The surface this binder covers is formed by strands, a neighbouring helix and nearby loops of uS5c, a small ribosomal subunit protein from Bacillariophycidae.

Target sequence: MKNILTTEKLKEQVIKVDRVSKVTKGGKKLSFRAIIVVGYENGEVGIGVAKANDVINAFQKARANGLKNLIKFPLTKSLTIPHNIIGNFGACKVIMRPSIEGSGVIAGGAVRIVLEIAGVKNVIAKQLGSNNILNNAQASICALKSLTTKSQVNQKRNLN

The starting design is a 91-residue minibinder that faces the target mainly with its third and fourth helices: SEEEELKRIFARQEGGPSPEDQPYEPSPEGIDEFAEAFEKDPQEAINKGLRWLIALMEALIEARKKGLKLAEELLRRLAAIAEKIVEKLSQ

Computed backbone of the complex, before any changes:
Amino acid sequence: MKNILTTEKLKEQVIKVDRVSKVTKGGKKLSFRAIIVVGYENGEVGIGVAKANDVINAFQKARANGLKNLIKFPLTKSLTIPHNIIGNFGACKVIMRPSIEGSGVIAGGAVRIVLEIAGVKNVIAKQLGSNNILNNAQASICALKSLTTKSQVNQKRNLN
Amino acid sequence: SEEEELKRIFARQEGGPSPEDQPYEPSPEGIDEFAEAFEKDPQEAINKGLRWLIALMEALIEARKKGLKLAEELLRRLAAIAEKIVEKLSQ
């Protein structure tokens, strides 16, 4: 476990539940897929996906899955992203740009949820392409993972 | 009482809400409060109560193994609520 300063409060949100039919010798069996976004509103966010025979157990598994897959990105002092970015996943494309303090999160659907749980408070984002909830959430994660800061760029370019 | 024993079992569940952030009691009254909140704003109720739901399910399964009649009643009520969650969030 990397974070022992756990005064930060975990946030989580179920963004989708799907019924999944499982074909067996005895006929169709019902199971459920849950998709949960988890994070600490501090520049850490993850997506969990899991299936179970019972929806609350699917929640448990998805929550645990998301916590194992947390990503970290540079969140500015004004609770926005440092620059424009694009994330792609499947047929989904998400564009994001920083916005001024107090503007709020201007985004729809799953993209909004990922940004809020991640701690981004001032951003404009738009989903382009497919409306698939999981893939839009994943595209948002891809965008956030690609963010850099001047410090990170300087460190990579330190050739002295 | 059975409610007191259920509360002890619930408190032992890993990943449940901390006592100061617990949104509902692990009791018939707590389930009623969750159900009321769910009817008003389903997404918010689930977000607020997610860890509580998970810990409550685990606690009720354990309590049923110990023979608490309350656990069987509450598991039936939780199953009905779970069906409503699926209906609302699978659309």

All structures and changes in binding described here are computed, and none has been checked by experiment. Every mutation is in the binder, and each variant is compared with the template, the best design up to that point.

For binding to the target, is G15→N + L50→K an upgrade or a downgrade? A large predicted downgrade, with no reliable bound structure. The binder's loop residue G15 only grazes target R63, but L50, on helix 3, lies against target E12, V14, I36 and F59. A charge in that mostly hydrophobic patch is the likelier culprit.

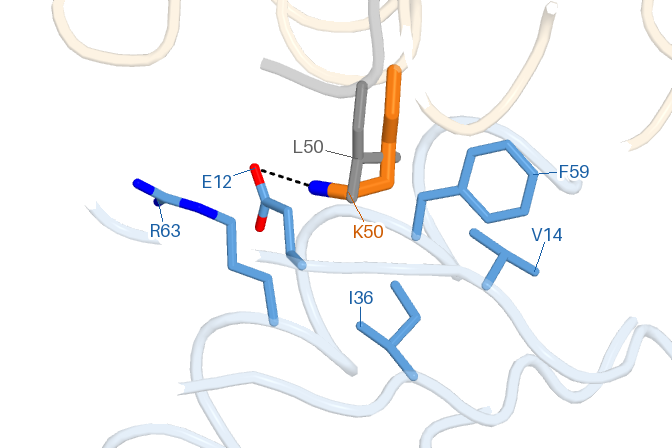
L50→K beside target E12, V14, I36, F59 and R63, with the old side chain gray, the new one orange and target residues blue. Here and below, any dashes link polar atoms that lie close in one sampled model; some don't hold up in repeat predictions, and the text doesn't count them.

Does I46→F + R51→H favour or disfavour binding? It strongly disfavours predicted binding, and the model again finds no dependable placement. On helix 3 of the template, I46 touches target V14 and R51 forms a salt bridge with target E12. A bulky ring may crowd the first site, while the shorter, mostly neutral histidine is a poor substitute at the second.

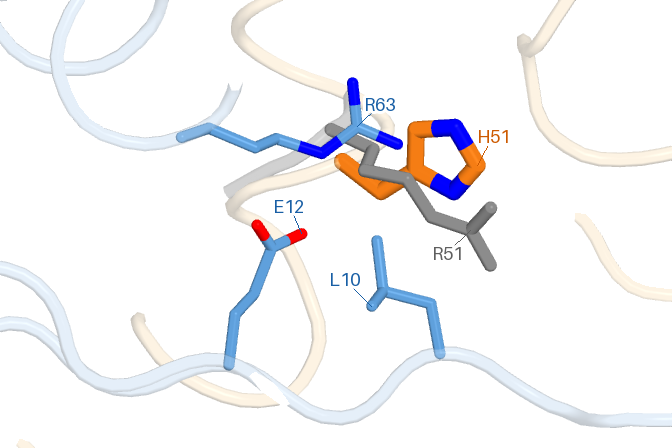
R51→H with target L10, E12 and R63.

Is binding impaired by N47→F + I54→V? Yes, severely, in the prediction. Helix 3 position 47 trades its hydrogen bond to target Q13 for contact with K11 and E12, and the smaller V54 keeps target Q60 but loses F59. Binder Q43 picks up a hydrogen bond to Q13, but R51 loses its salt bridge, so the damage seems to spread.

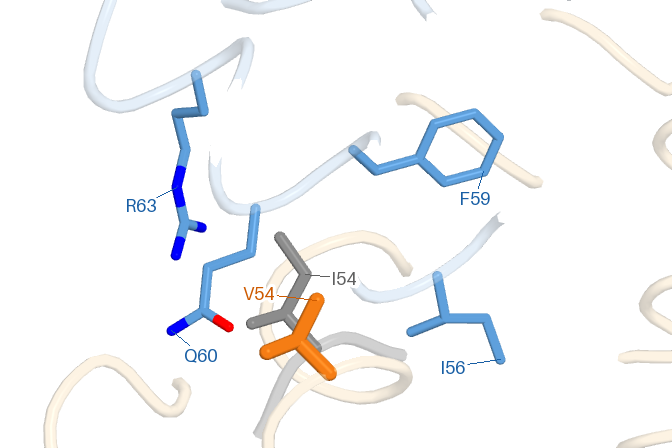
I54→V with target I56, F59, Q60 and R63.

Any binding benefit from Q43→D + E87→L? None; it is a major predicted liability. Binder Q43, on helix 3, hydrogen-bonds to the backbone of target V14, whereas the shorter aspartate merely brushes Q13. Position 87, on helix 4, has little contact either way, which points toward the lost hydrogen bond.

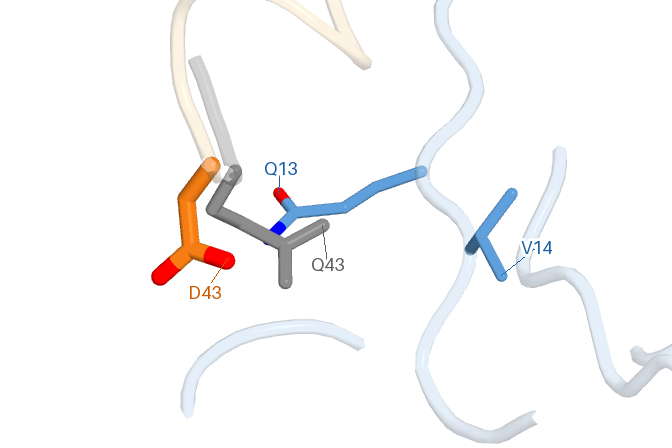
Q43→D with target Q13 and V14.

Is G15→D + A79→E at least as good as the template? Yes, it is predicted to surpass it, and becomes the new template. Where glycine offers no side chain, D15 forms a salt bridge with target R63. Position 79, on helix 4, makes no lasting target contact before or after, so the new charge pair is the plausible source.

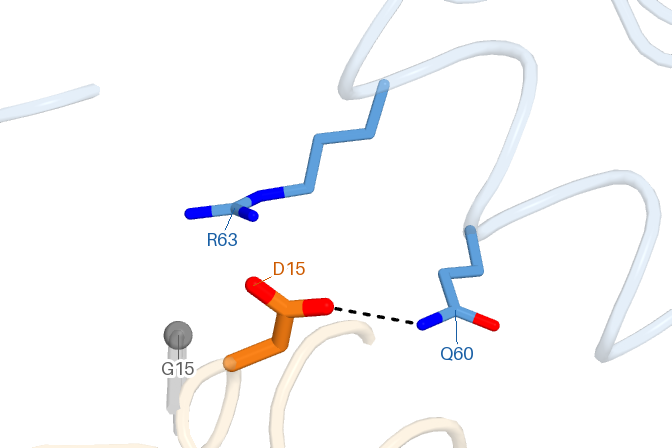
G15→D with target Q60 and R63.

Is D15→N + K66→R + L89→F an upgrade or a downgrade? Neither; the model sees a sideways move, and the template stays. Neutral N15 gives up the bridge to target R63. On helix 4, F89 adds target V14 to leucine's contact with V17 and hydrogen-bonds to V17 backbone to backbone. Position 66 stays off the interface. A loss and a gain may be cancelling.

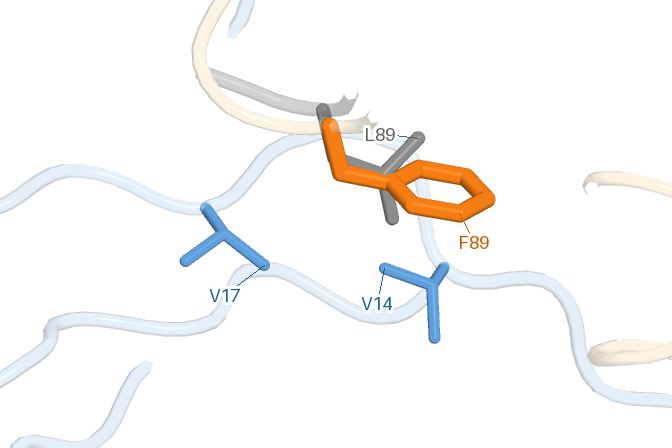
L89→F with target V14 and V17.

Does R51→D + L53→W favour or disfavour binding? It heavily disfavours modelled binding. D51 pairs with target R63, but binder D15 loses its own bridge to that arginine, perhaps through competition. On helix 3, W53 touches target I56 just as leucine does, while binder I46 slips off target V14.

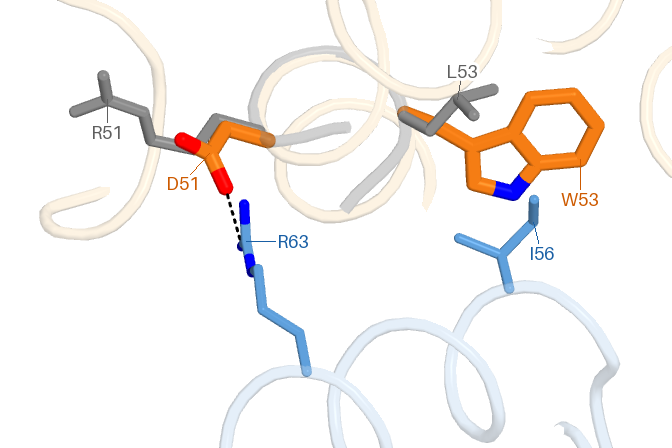
R51→D + L53→W with target I56 and R63, the old binder laid onto the new pose.

Is binding impaired by I61→K + L89→F? Not at all; it is predicted to be enhanced, and this variant takes over as template. Binder I61, on helix 3, has no stable target contact, but lysine reaches target D54 for a salt bridge. F89 again spans target V14 and V17 with the backbone hydrogen bond, this time with D15 retained. Both mutations may contribute, despite binder E58 losing its hydrogen bond to target Q60.

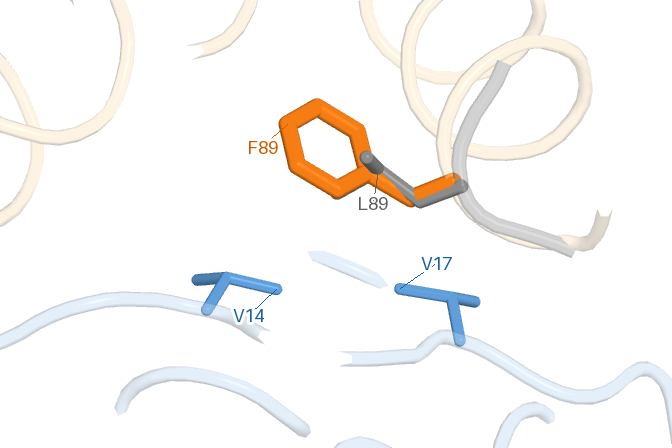
L89→F with target V14 and V17.

Any binding benefit from Q43→L + Q91→K? No, the computed loss is large. Leucine's side chain cannot hydrogen-bond to the backbone of target V14, and it scarcely meets Q13. Binder F89 also loses V14 and its backbone bond to V17. Terminal position 91 only skims target K16 in either form, so position 43 is the stronger suspect.

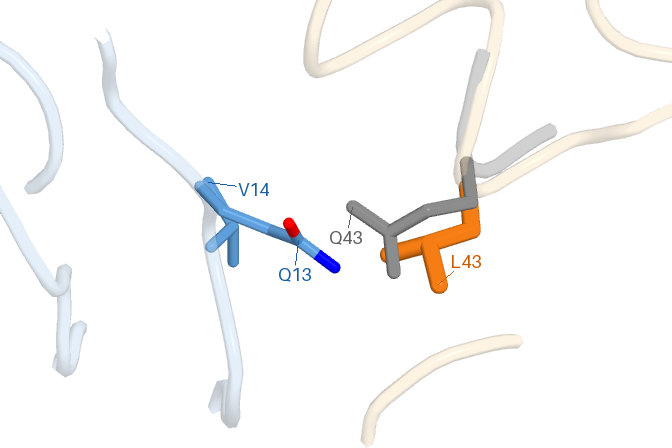
Q43→L with target Q13 and V14.

Does F89→L + S90→I at least match the template? No, it is predicted to fall short. L89 keeps target V17 but loses V14 and the backbone hydrogen bond. Next door, I90 replaces serine's hydrogen bond to target R19 with packing against V17, D18 and R19, apparently too little to compensate.

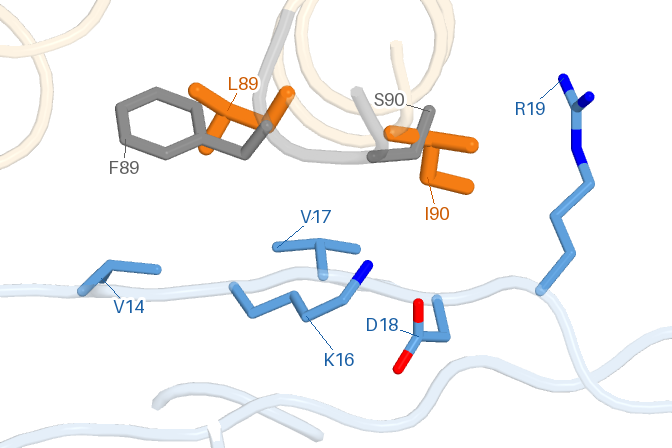
F89→L + S90→I with target V14, K16, V17, D18 and R19.

Is I46→R + L50→K an upgrade or a downgrade? A steep predicted downgrade, leaving no credible bound arrangement. The template's I46 rests on target V14, and its L50 on E12 and F59. Burying two charges there is probably costly, in keeping with the earlier lysine at 50.

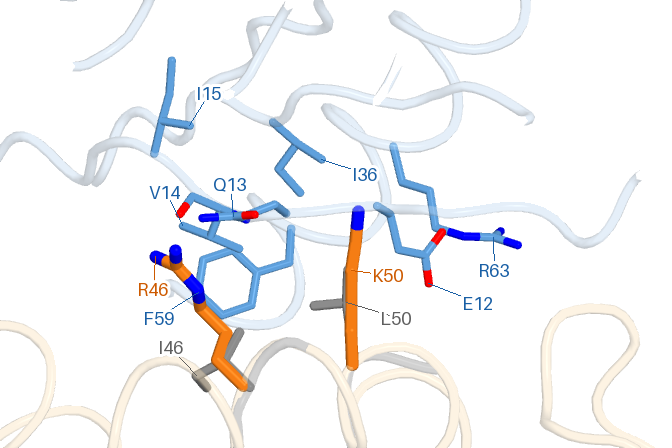
I46→R + L50→K laid onto the earlier design's pose, with target E12, Q13, V14, I15, I36, F59 and R63.

Does L53→D + K61→P favour or disfavour binding? It sharply disfavours predicted binding, and no trustworthy complex emerges. Aspartate would replace a hydrophobic contact with target I56, while proline removes the bridge to target D54 and may distort helix 3. Either could be enough.

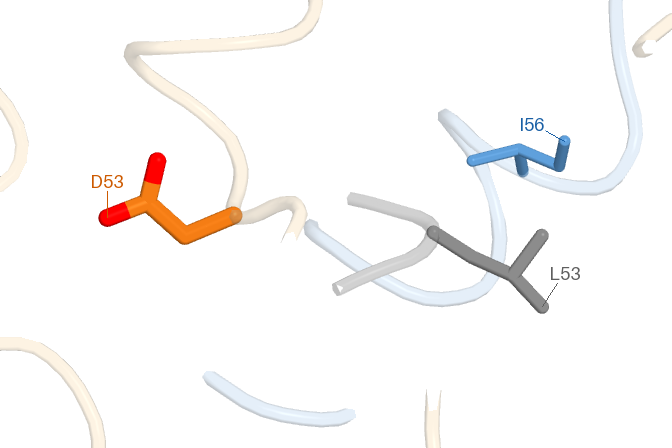
L53→D laid onto the earlier design's pose, with target I56.

Is binding impaired by L50→F + M57→N + A80→P? No, the model has it enhanced, and all three mutations enter the template. The template's L50 touches target E12 and F59; the broader phenylalanine also covers V14, I36 and R63. On helix 3, binder N57 preserves methionine's contact with target I56 and adds a hydrogen bond to D54. Position 80, on helix 4, stays clear of the target. Fuller packing and the added bond could both help.

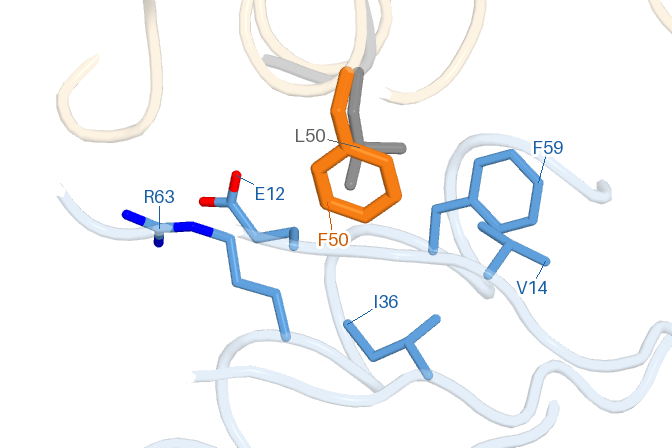
L50→F with target E12, V14, I36, F59 and R63.

Any binding benefit from I46→M + I54→L + E58→T? No predicted benefit and no harm, so the template stands. M46 shifts from target V14 to F59, L54 keeps F59 and Q60, and T58 hydrogen-bonds to Q60 where glutamate leans on it. Positions 46 and 54 seem to accept similar hydrophobic side chains.

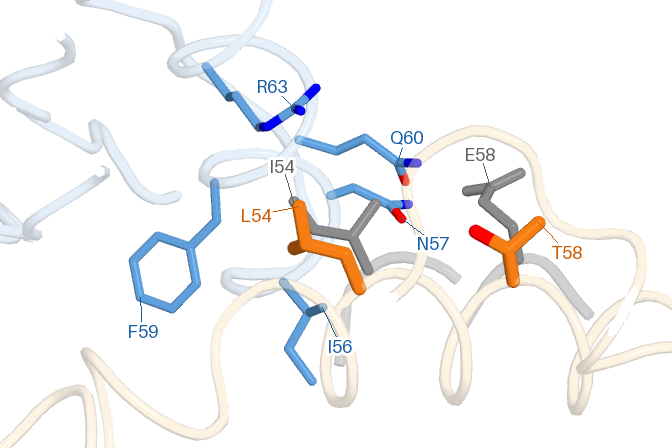
I54→L + E58→T with target I56, N57, F59, Q60 and R63.

Is R51→V + E83→D + V86→Y at least as good as the template? No, it is predicted to fall far short. V51 cannot bridge to target E12, and binder D15 loses R63 as well. On helix 4, Y86 keeps target V17, R19 and F32 but loses V55, suggesting that the ring fits less well than valine. Position 83 has no persistent target contact.

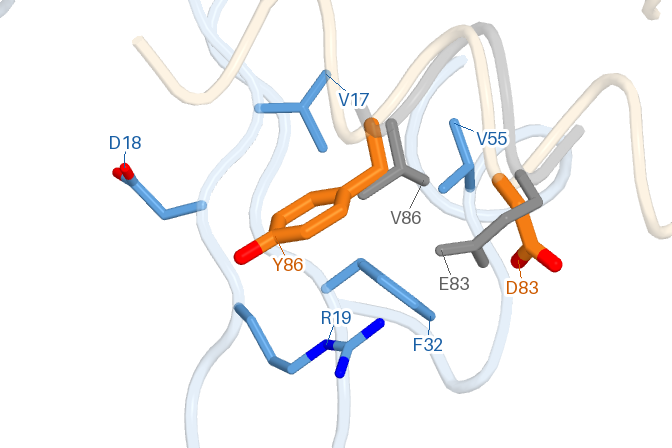
V86→Y + E83→D with target V17, D18, R19, F32 and V55.

Is A82→L + F89→E an upgrade or a downgrade? A large downgrade in the model. L82, on helix 4, gains target I56, but E89 loses V14 and its backbone bond to V17, and binder I85 comes off target F59. A carboxylate probably suits the two valines poorly, though the larger L82 could also displace the helix.

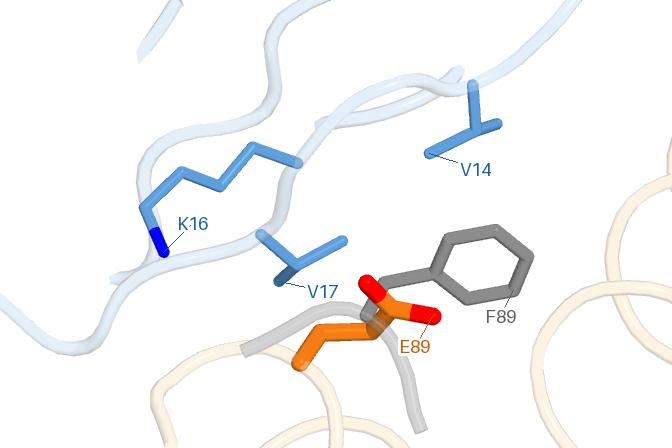
F89→E with target V14, K16 and V17.

Does R51→N + E87→S favour or disfavour binding? It disfavours predicted binding. N51 hydrogen-bonds to target R63 and removes a like-charge pairing with it, but gives up the bridge to E12, and binder F50 loses target V14. Position 87 remains marginal, so arginine's hold on E12 appears worth the nearby repulsion.

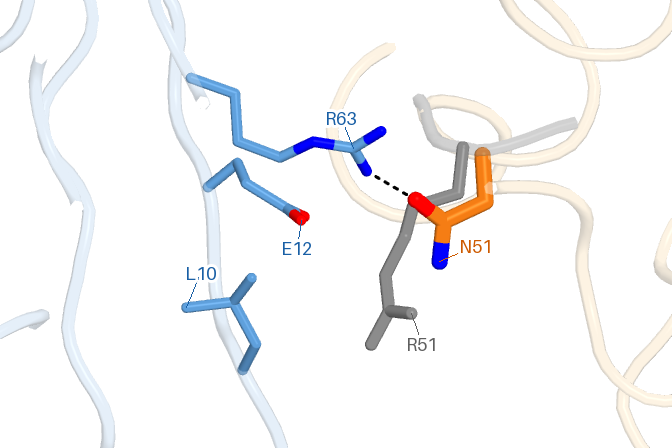
R51→N with target L10, E12 and R63.

Is binding impaired by D21→G + L78→I? No, it is predicted to be preserved, and the template is kept. Glycine removes a salt bridge from the binder's loop to target K9, while position 78, on helix 4, hardly reaches target I56 either way. That bridge seems dispensable.

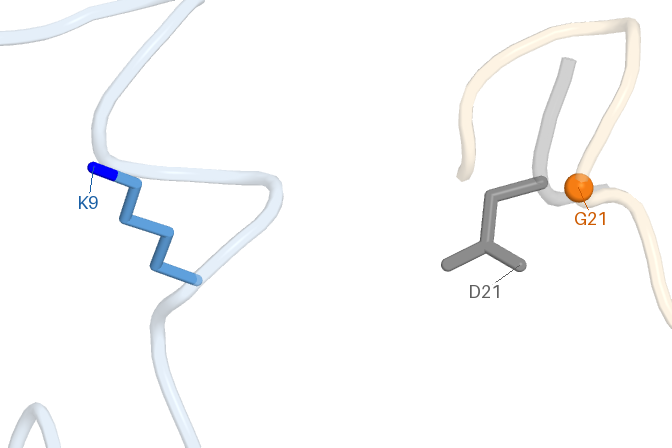
D21→G with target K9.

The best design overall carries G15→D + L50→F + M57→N + I61→K + A79→E + A80→P + L89→F. It is predicted to bind far better than the starting design, with a confidently modelled interface: SEEEELKRIFARQEDGPSPEDQPYEPSPEGIDEFAEAFEKDPQEAINKGFRWLIALNEALKEARKKGLKLAEELLRRLEPIAEKIVEKFSQ

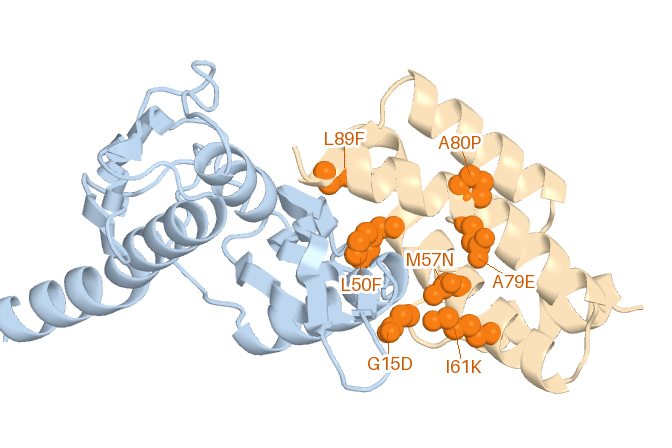
The final complex, target pale blue and binder pale orange, with side chains that differ from the start as orange spheres.

What does this target want from a binder? The predictions favour a hydrophobic centre over target V14, V17, I36, I56 and F59: phenylalanine at binder positions 50 and 89, and medium-sized aliphatic side chains at 46, 53, 54, 85 and 86. Around it they favour complementary polar partners, with binder D15 for target R63, R51 for E12, K61 and N57 for D54, and Q43 beside Q13 and V14. They disfavour charges at 46, 50, 53 or 89, proline at 61, and replacing Q43 or R51. Since the mutations come in groups, each of these preferences is an inference.